The target was adenylate cyclase from Abyssicoccus albus.

Target sequence: MQEIEIEFKNMLIKSEYKQLLNHYFDVTKCHPIIQINEYFDTYDNDLTTNKIALRIRTIDDNKELTLKIPSTNQNQNIEINEMVQFDTLTHFEQLNDMMKQHLKQYEIEALSFCSLGKIKTTRYEKELDNELLVLDHTEFPNFEDYELEFEVNHHDNGLKKFNALLNQHHIPVRKANPKIKRFMDHL

Starting minibinder sequence: SREEAFAELSQRAMAAVEDFIAEHPEETRGADITFDPLRPDDFHEITARIKMPDGREKIFVLQEDLN

Predicted structure:
């Protein structure tokens, strides 16, 4: 039985990002993960209006189509992932049957999609004592930012470690909104 | 057809999740549900994962051999 993933996030300025990168990584020996996330909606914003997210995430030659849908029953969140070979999404029929059926609950079917834009994330990851330290440099169409993430096994112990890391490097606490929210706020 | 086989497997996966939720409504309130299809040429599989807020996880692995 797996535990719930617990994640702490903090926005960084560029100098703090560089400080952490140099402290935890040997950039001459490691390769970051380059993630391209492209988000899609209909012309009328049918997905965004229903708090639905549809994206293609590209890492190297691997493309993953993801549909995220809130469920109104019991406050559940549904995520459907599929590896795909196409570079972009333009038609409803490109979705698999599971995705189509979940969208039909919102009366979304037989529609064309258009791109909302691309987000490029350069990600460095390091495992520390079975927990994960993540540094993200994200490039949006009109801006860029930097983010620290720390995935932990236990809330109280993980929070203590996260705050100690911030204090050690003199990084103030800065709320980190989700990347998609930051993207949509700057359109 | 292969698409019909995937559609049938998909329905089985969704039904298994719905049945579990119906039997455990309090435990699954606010759960994160993930479906991960795997469709090589001779084999279909869907892993359905229910990640409950208390840290427990229920996993269904549904398979169909196309040969």
């Amino acid at each position: 039985m797996q535990e719930i993933e617990i994640e702490f996030k903090n926005m960084l300025i560029k100098s703090e990002y560089k400080q952490l990168l140099n402290h935890y990584f040997d950039v001459t020996k490691c390769h970051p993960i380059i993630q391209i996330n492209e988000y899609f909606d209909t012309y009328d914003n049918d997905l965004t209006t229903n708090k639905i997210a549809l994206r293609i995430r590209t890492i190297d030659d691997n493309k993953e189509l993801t549909l995220k849908i809130p469920s109104t029953n019991q406050n559940q969140n549904i995520e459907i992932n599929e590896m795909v070979q196409f570079d972009t999404l333009t038609h409803f029929e490109q979705l698999n049957d599971m995705m189509k059926q979940h969208l039909k609950q919102y009366e979304i079917e037989a529609l064309s999609f258009c791109s909302l834009g691309k987000i490029k994330t350069t990600r460095y990851e390091k495992e520390l004592d079975n927990e994960l330290l993540v540094l993200d440099h994200t490039e949006f169409p009109n801006f860029e930012d930097y983010e620290l993430e720390f995935e932990v096994n236990h809330h109280d112990n993980g929070l203590k470690k996260f705050n100690a890391l911030l204090n050690q490097h003199h990084i103030p606490v800065r709320k980190a909104n989700p990347k998609i929210k930051r993207f949509m706020d700057h359109l | 057809s292969r698409e019909e086989a995937f559609a049938e497997l998909s329905q089985r996966a969704m039904a298994a999740v719905e049945d579990f939720i119906a039997e455990h409504p309090e435990e699954t309130r606010g759960a994160d549900i993930t479906f991960d299809p795997l469709r090589p040429d001779d084999f279909h599989e869907i892993t359905a994962r229910i990640k409950m807020p208390d840290g427990r996880e229920k996993i269904f692995v549904l398979q169909e051999d196309l040969n």

Every structure and every effect on binding described here was computed, not measured.

## Design 1: A31H

The A31H variant's predicted affinity for the target was lower than that of the starting design. Position 31 lay in a binder loop, but neither version could be placed reliably on the target, so no contact explained the difference. The starting design remained the current lead.

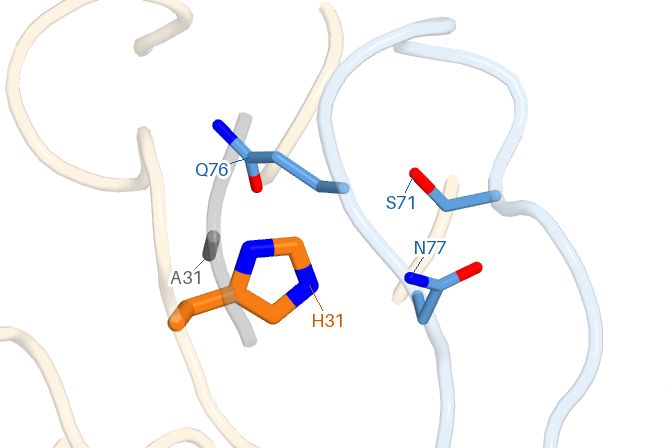
A31H near target residues S71, Q76 and N77, with the old side chain in gray, the new one in orange and the target's residues in blue. Only one of the repeated predictions is pictured each time, with dashes for its possible hydrogen bonds; the description keeps to bonds found in a majority of the models.

## Design 2: M14I and D36E

Relative to the current lead, M14I with D36E was predicted to favor complex formation. The binder now took up a well-defined position, with I14, on its first helix, resting against target Q101 and H102. E36, on its first strand, found no consistent partner.

Isoleucine is branched and less flexible than methionine, and may have offered a firmer nonpolar surface, although neither mutation was tested alone. Both were carried forward.

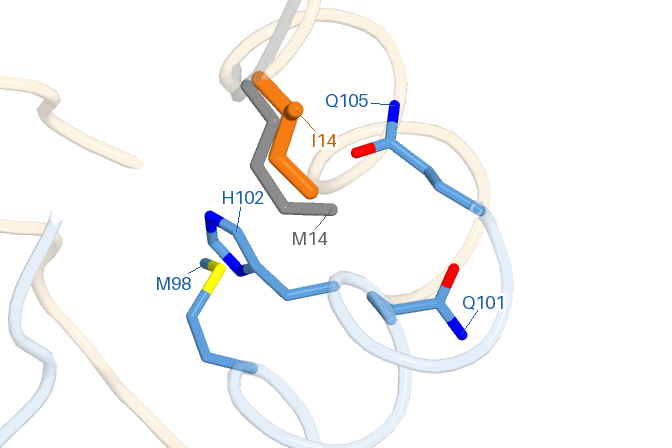
M14I, with the designs superimposed, beside target M98, Q101, H102 and Q105.

## Design 3: I21V

The computed effect of I21V on binding was unfavorable. In the current lead, I21 on the first helix lay against target S71 and Q76; with valine, the binder no longer had a reliable placement. Valine is just one carbon smaller, which suggested that the full reach of isoleucine mattered here. I21 was retained.

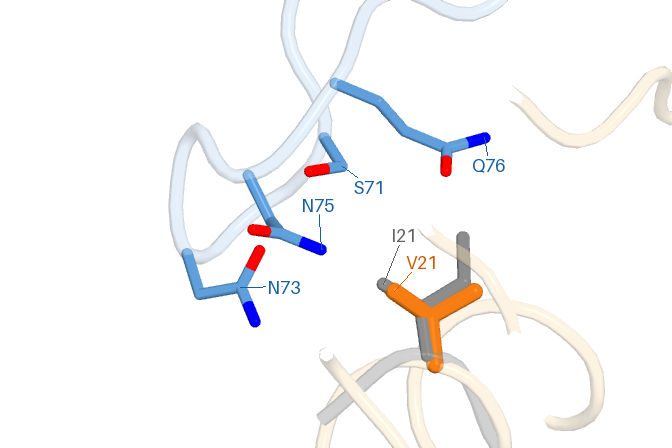
I21V, with the designs superimposed, near target S71, N73, N75 and Q76.

## Design 4: R39L and K51R

With R39L and K51R, predicted binding moved sharply downward. The binder's loop residue R39 had formed a salt bridge with target E82 and leaned on N96, whereas K51, on the second strand, had made no lasting contact. The variant's position on the target was uncertain.

Leucine cannot pair with a carboxylate, so losing the salt bridge was a plausible cause, though K51R may have contributed. Neither mutation was kept.

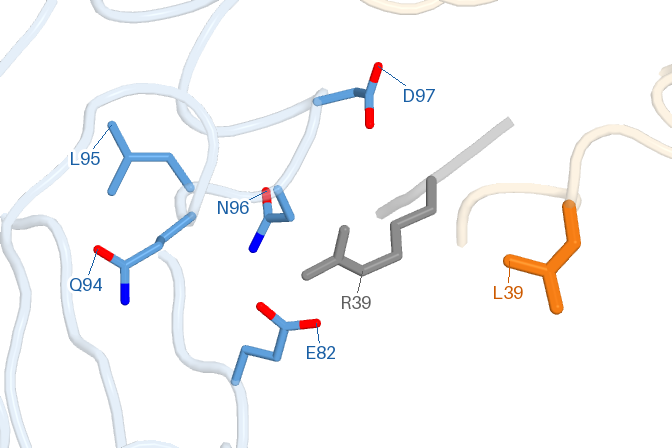
R39L in an overlay showing target E82, Q94, L95, N96 and D97.

## Design 5: I14V and I21V

The computational verdict on I14V with I21V was a severely impaired binder. Both mutations shortened helix side chains that had touched the target, I14 at Q101 and H102 and I21 at S71 and Q76, and no convincing complex emerged. The pair fared worse than I21V alone, suggesting that side-chain size also mattered at position 14. Both isoleucines stayed.

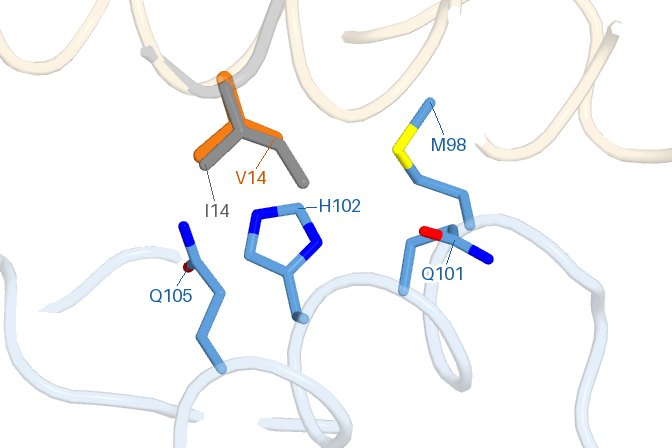
I14V in an overlay showing target M98, Q101, H102 and Q105.

## Design 6: Q11H

Compared with the current lead, the Q11H variant had lower modelled affinity. Q11, on the binder's helix, had hydrogen-bonded to both the backbone and the side chain of target Q101. The variant could not be positioned with confidence, perhaps because a rigid histidine ring could not reproduce the bonds of a flexible amide. The mutation was dropped.

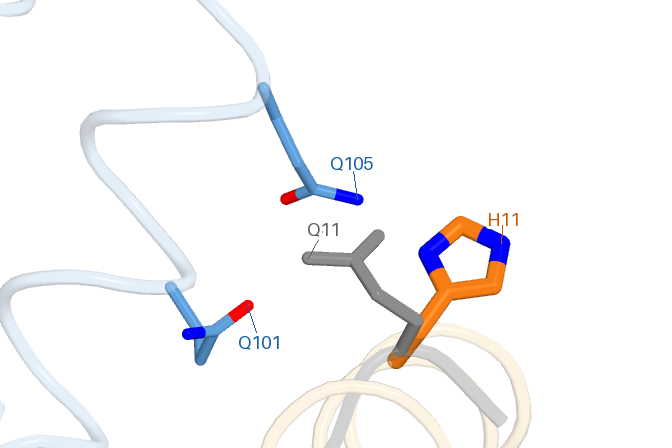
Q11H beside target Q101 and Q105.

## Design 7: P37I

Relative to the current lead, P37I was predicted to favor complex formation strongly. P37, on the binder's first strand, had only grazed target M98. I37 formed a backbone-to-backbone hydrogen bond with target N81 and packed against E82 and M98. Its neighbor E36 also gained packing and a hydrogen bond with N81, despite coming close to the like charge of target E64.

Proline lacks a backbone NH and fits poorly into regular strand pairing. Replacing it probably let the binder's strand pair further along the target's, while adding a hydrophobic side chain beside M98. P37I joined M14I and D36E in the current lead.

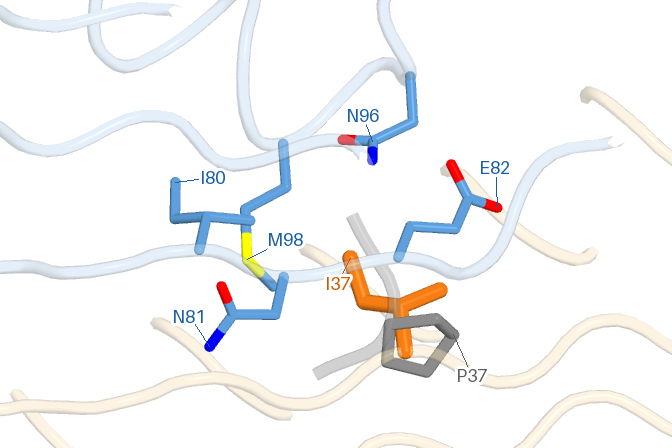
P37I, with the designs superimposed, among target I80, N81, E82, N96 and M98.

## Design 8: S10K and E57M

The predicted effect of S10K with E57M was highly unfavorable. The small helix residue S10 had sat against target M98, while E57, on the binder's third strand, had no stable target contact. The variant lacked a dependable binding position. A long, charged lysine may have been hard to accommodate against the methionine, but the two mutations were not separated. Both were discarded.

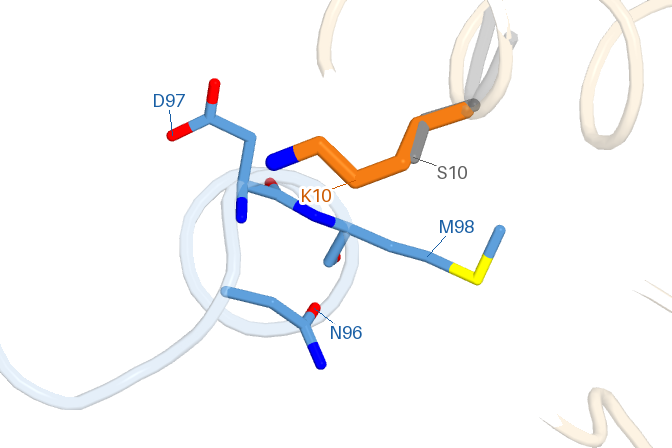
S10K in an overlay showing target N96, D97 and M98.

## Design 9: A7I and R39S

A7I with R39S shifted computed binding downward. Binder helix position 7 touched target D97 as either alanine or isoleucine, but S39 lost the salt bridge to target E82 and made no steady contact in its place. As in design 4, removing the arginine accompanied a decline, which supported a role for the charge pair without proving it. The current lead was unchanged.

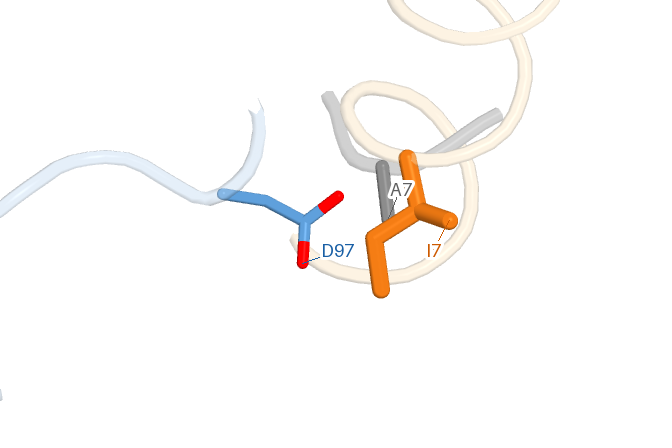
A7I next to target D97.

## Design 10: A13S and F35M

The variant carrying A13S and F35M was predicted to be a much poorer binder. Helix position 13 only brushed target M98, before and after. On the binder's first strand, F35 had packed against target I78, I80 and M98, with backbone hydrogen bonds to E79 and N81. M35 kept all of these except the I78 contact, while binder E36 lost its hold on target N81.

Methionine may have covered this hydrophobic patch less fully than the aromatic ring, but the loss could not be assigned to either mutation. Neither was adopted.

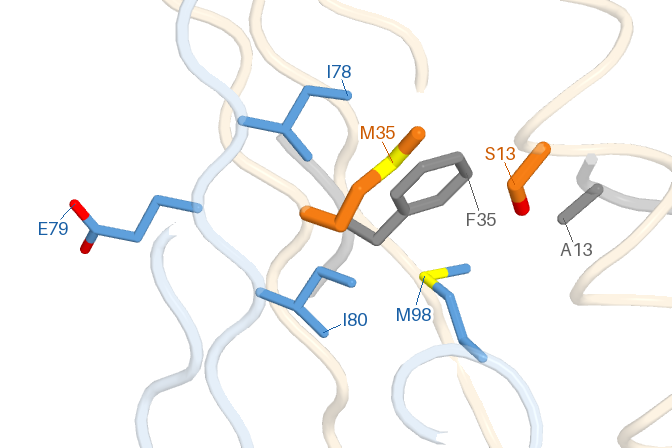
F35M and A13S with target I78, E79, I80 and M98.

## Design 11: Q11D

The Q11D variant's expected affinity was about the same as that of the current lead. Q11 by now made only glancing contact with target Q101, and D11 had no regular partner. The hydrogen bonds at stake in design 6 were already absent after P37I, which probably explained the tolerance: a position's importance can shift with a mutation elsewhere. Q11 was retained.

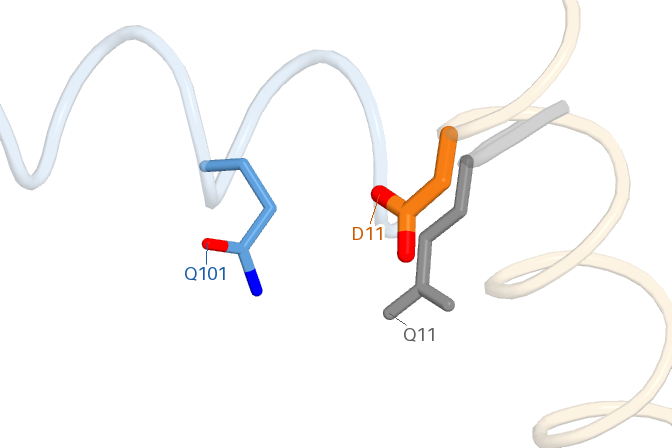
Q11D near target Q101.

## Design 12: D32S and F35M

In the prediction, D32S with F35M left complex formation essentially unaffected. The binder's strand residue D32 had hydrogen-bonded to target N77, which S32 scarcely reached. M35 again preserved the backbone pairing and the contacts with target I80 and M98, but not I78.

F35M therefore did not always bring the large penalty seen in design 10. Either A13S had contributed there or D32S compensated here; the contacts did not settle which. The current lead stood.

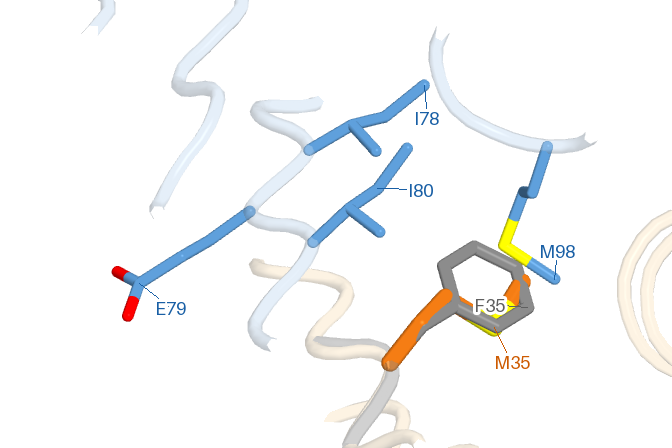
F35M facing target I78, E79, I80 and M98.

## Design 13: T34I

The modelled effect of T34I on binding was neutral. T34, on the binder's first strand, had lightly touched target E79 and N81, and I34 settled against E79. Nonpolar bulk beside a charged glutamate presumably offered little benefit, even with closer packing. The mutation was not carried forward.

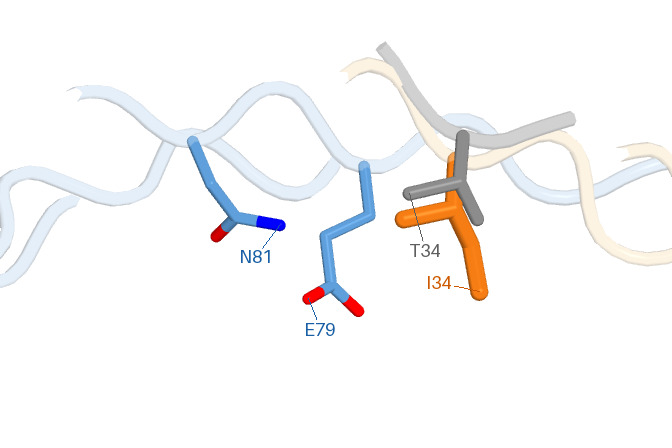
T34I alongside target E79 and N81.

## Design 14: A31F and F35L

With A31F and F35L, predicted binding fell steeply. Binder A31 had shared a backbone hydrogen bond with target N77, whereas F31 lay against Q76 instead. L35 kept the strand pairing and the contacts with target I80 and M98, but lost I78.

Elsewhere, binder D32 gained a hydrogen bond to the backbone of target N77, but binder I14 parted from target M98 and H102, and binder T28 lost its backbone hydrogen bond to target Q76. These scattered changes suggested that the pair had shifted how the binder sat. Both mutations were dropped.

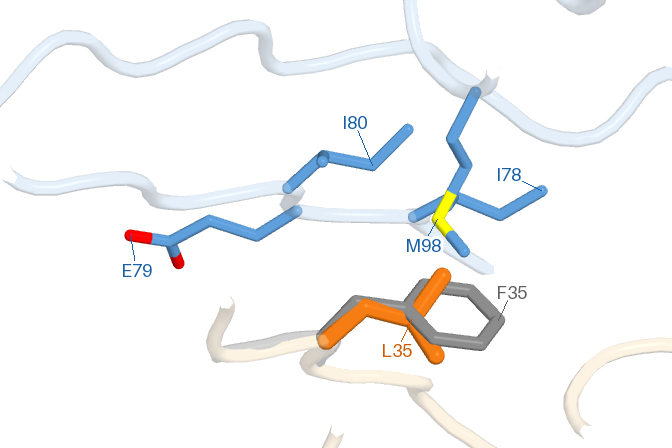
F35L with target I78, E79, I80 and M98.

## Design 15: D32E and K51Y

The computed verdict on D32E with K51Y was a roughly equivalent binder. E32 exchanged the hydrogen bond to target N77 for a faint contact, and Y51 gave up the lysine's marginal contacts with target E3 and E5. Together with design 12, this suggested that the D32 hydrogen bond was dispensable, while position 51 appeared peripheral. Neither mutation was kept.

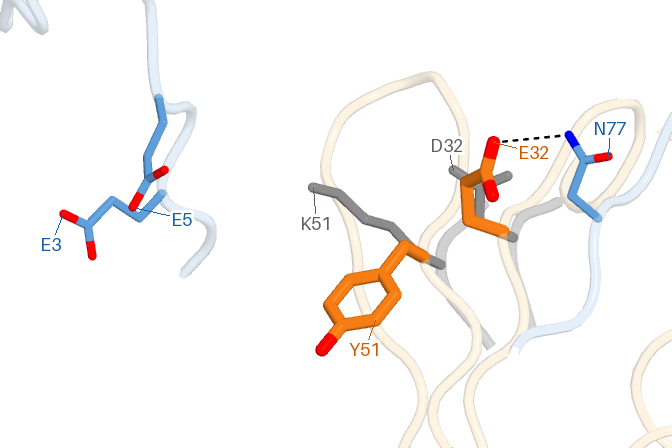
D32E and K51Y with target N77, E3 and E5.

## Design 16: F6Y and F35W

Predicted affinity with F6Y and F35W was lower than that of the current lead. On the binder's helix, F6 had rested on target N96 and D97, while Y6 met only N96. W35 kept the strand pairing and the packing against target I80 and M98, and added a backbone hydrogen bond to N81, but it too lost I78.

Binder T34 gained packing against target E79, but S10 and I14 lost touch with target M98 and H102, respectively. The larger aromatic side chains may have nudged the helix away, though their separate effects were unknown. Neither was adopted.

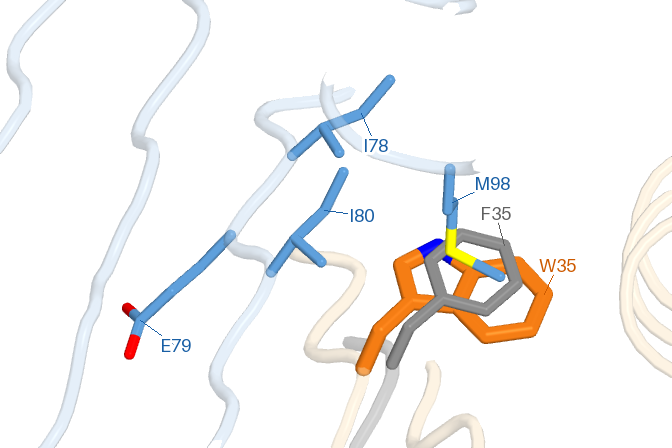
F35W beside target I78, E79, I80 and M98.

## The final design and the target's preferences

The best design overall was design 7, which carried M14I, D36E and P37I. It had a confidently modelled interface and was predicted to bind far better than the starting design.

Final sequence: SREEAFAELSQRAIAAVEDFIAEHPEETRGADITFEILRPDDFHEITARIKMPDGREKIFVLQEDLN

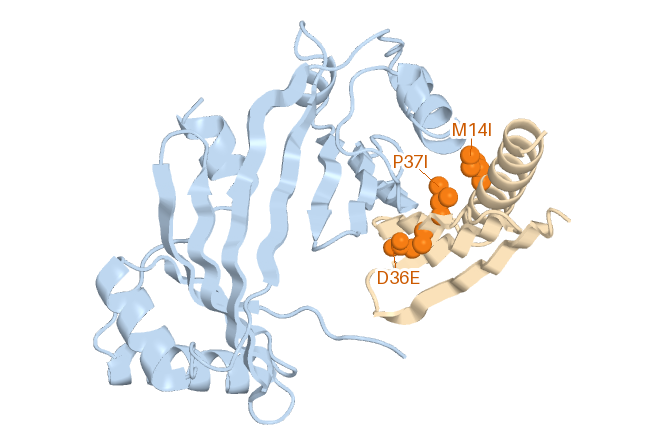
The whole final complex, with the target in pale blue, the binder in pale orange and the side chains changed by M14I, D36E and P37I as orange spheres.

The predictions favored a binder that paired its backbone with the target strand at N77, E79 and N81, through binder residues A31, I33, F35 and I37. In the preceding loop, the backbones of T28 and G30 added hydrogen bonds to target Q76 and Q74. Hydrophobic side chains at binder positions 33, 35 and 37 covered target I78, I80 and M98. Isoleucine in place of proline at 37 was the clearest single gain. At 35, only phenylalanine reached I78, although its alternatives were always tested with a second mutation.

On the binder's helix, the predictions favored a small residue at 10 against target M98, isoleucine at 14 against M98 and H102, and isoleucine at 21 against Q76, with F6 and A7 covering the region of target N96 and D97. They also favored keeping arginine at 39 opposite target E82. Binder E36 hydrogen-bonded to target N81, and its nearness to E64 appeared tolerable.

The changes to avoid, on these predictions, were proline in the pairing strand and shorter side chains in place of the helix isoleucines. Paired mutations also cautioned against losing R39 or adding bulk at 10 or 31. Once the strand pairing was in place, the substitutions tried at binder positions 11, 32, 34 and 51 came with little change in predicted binding.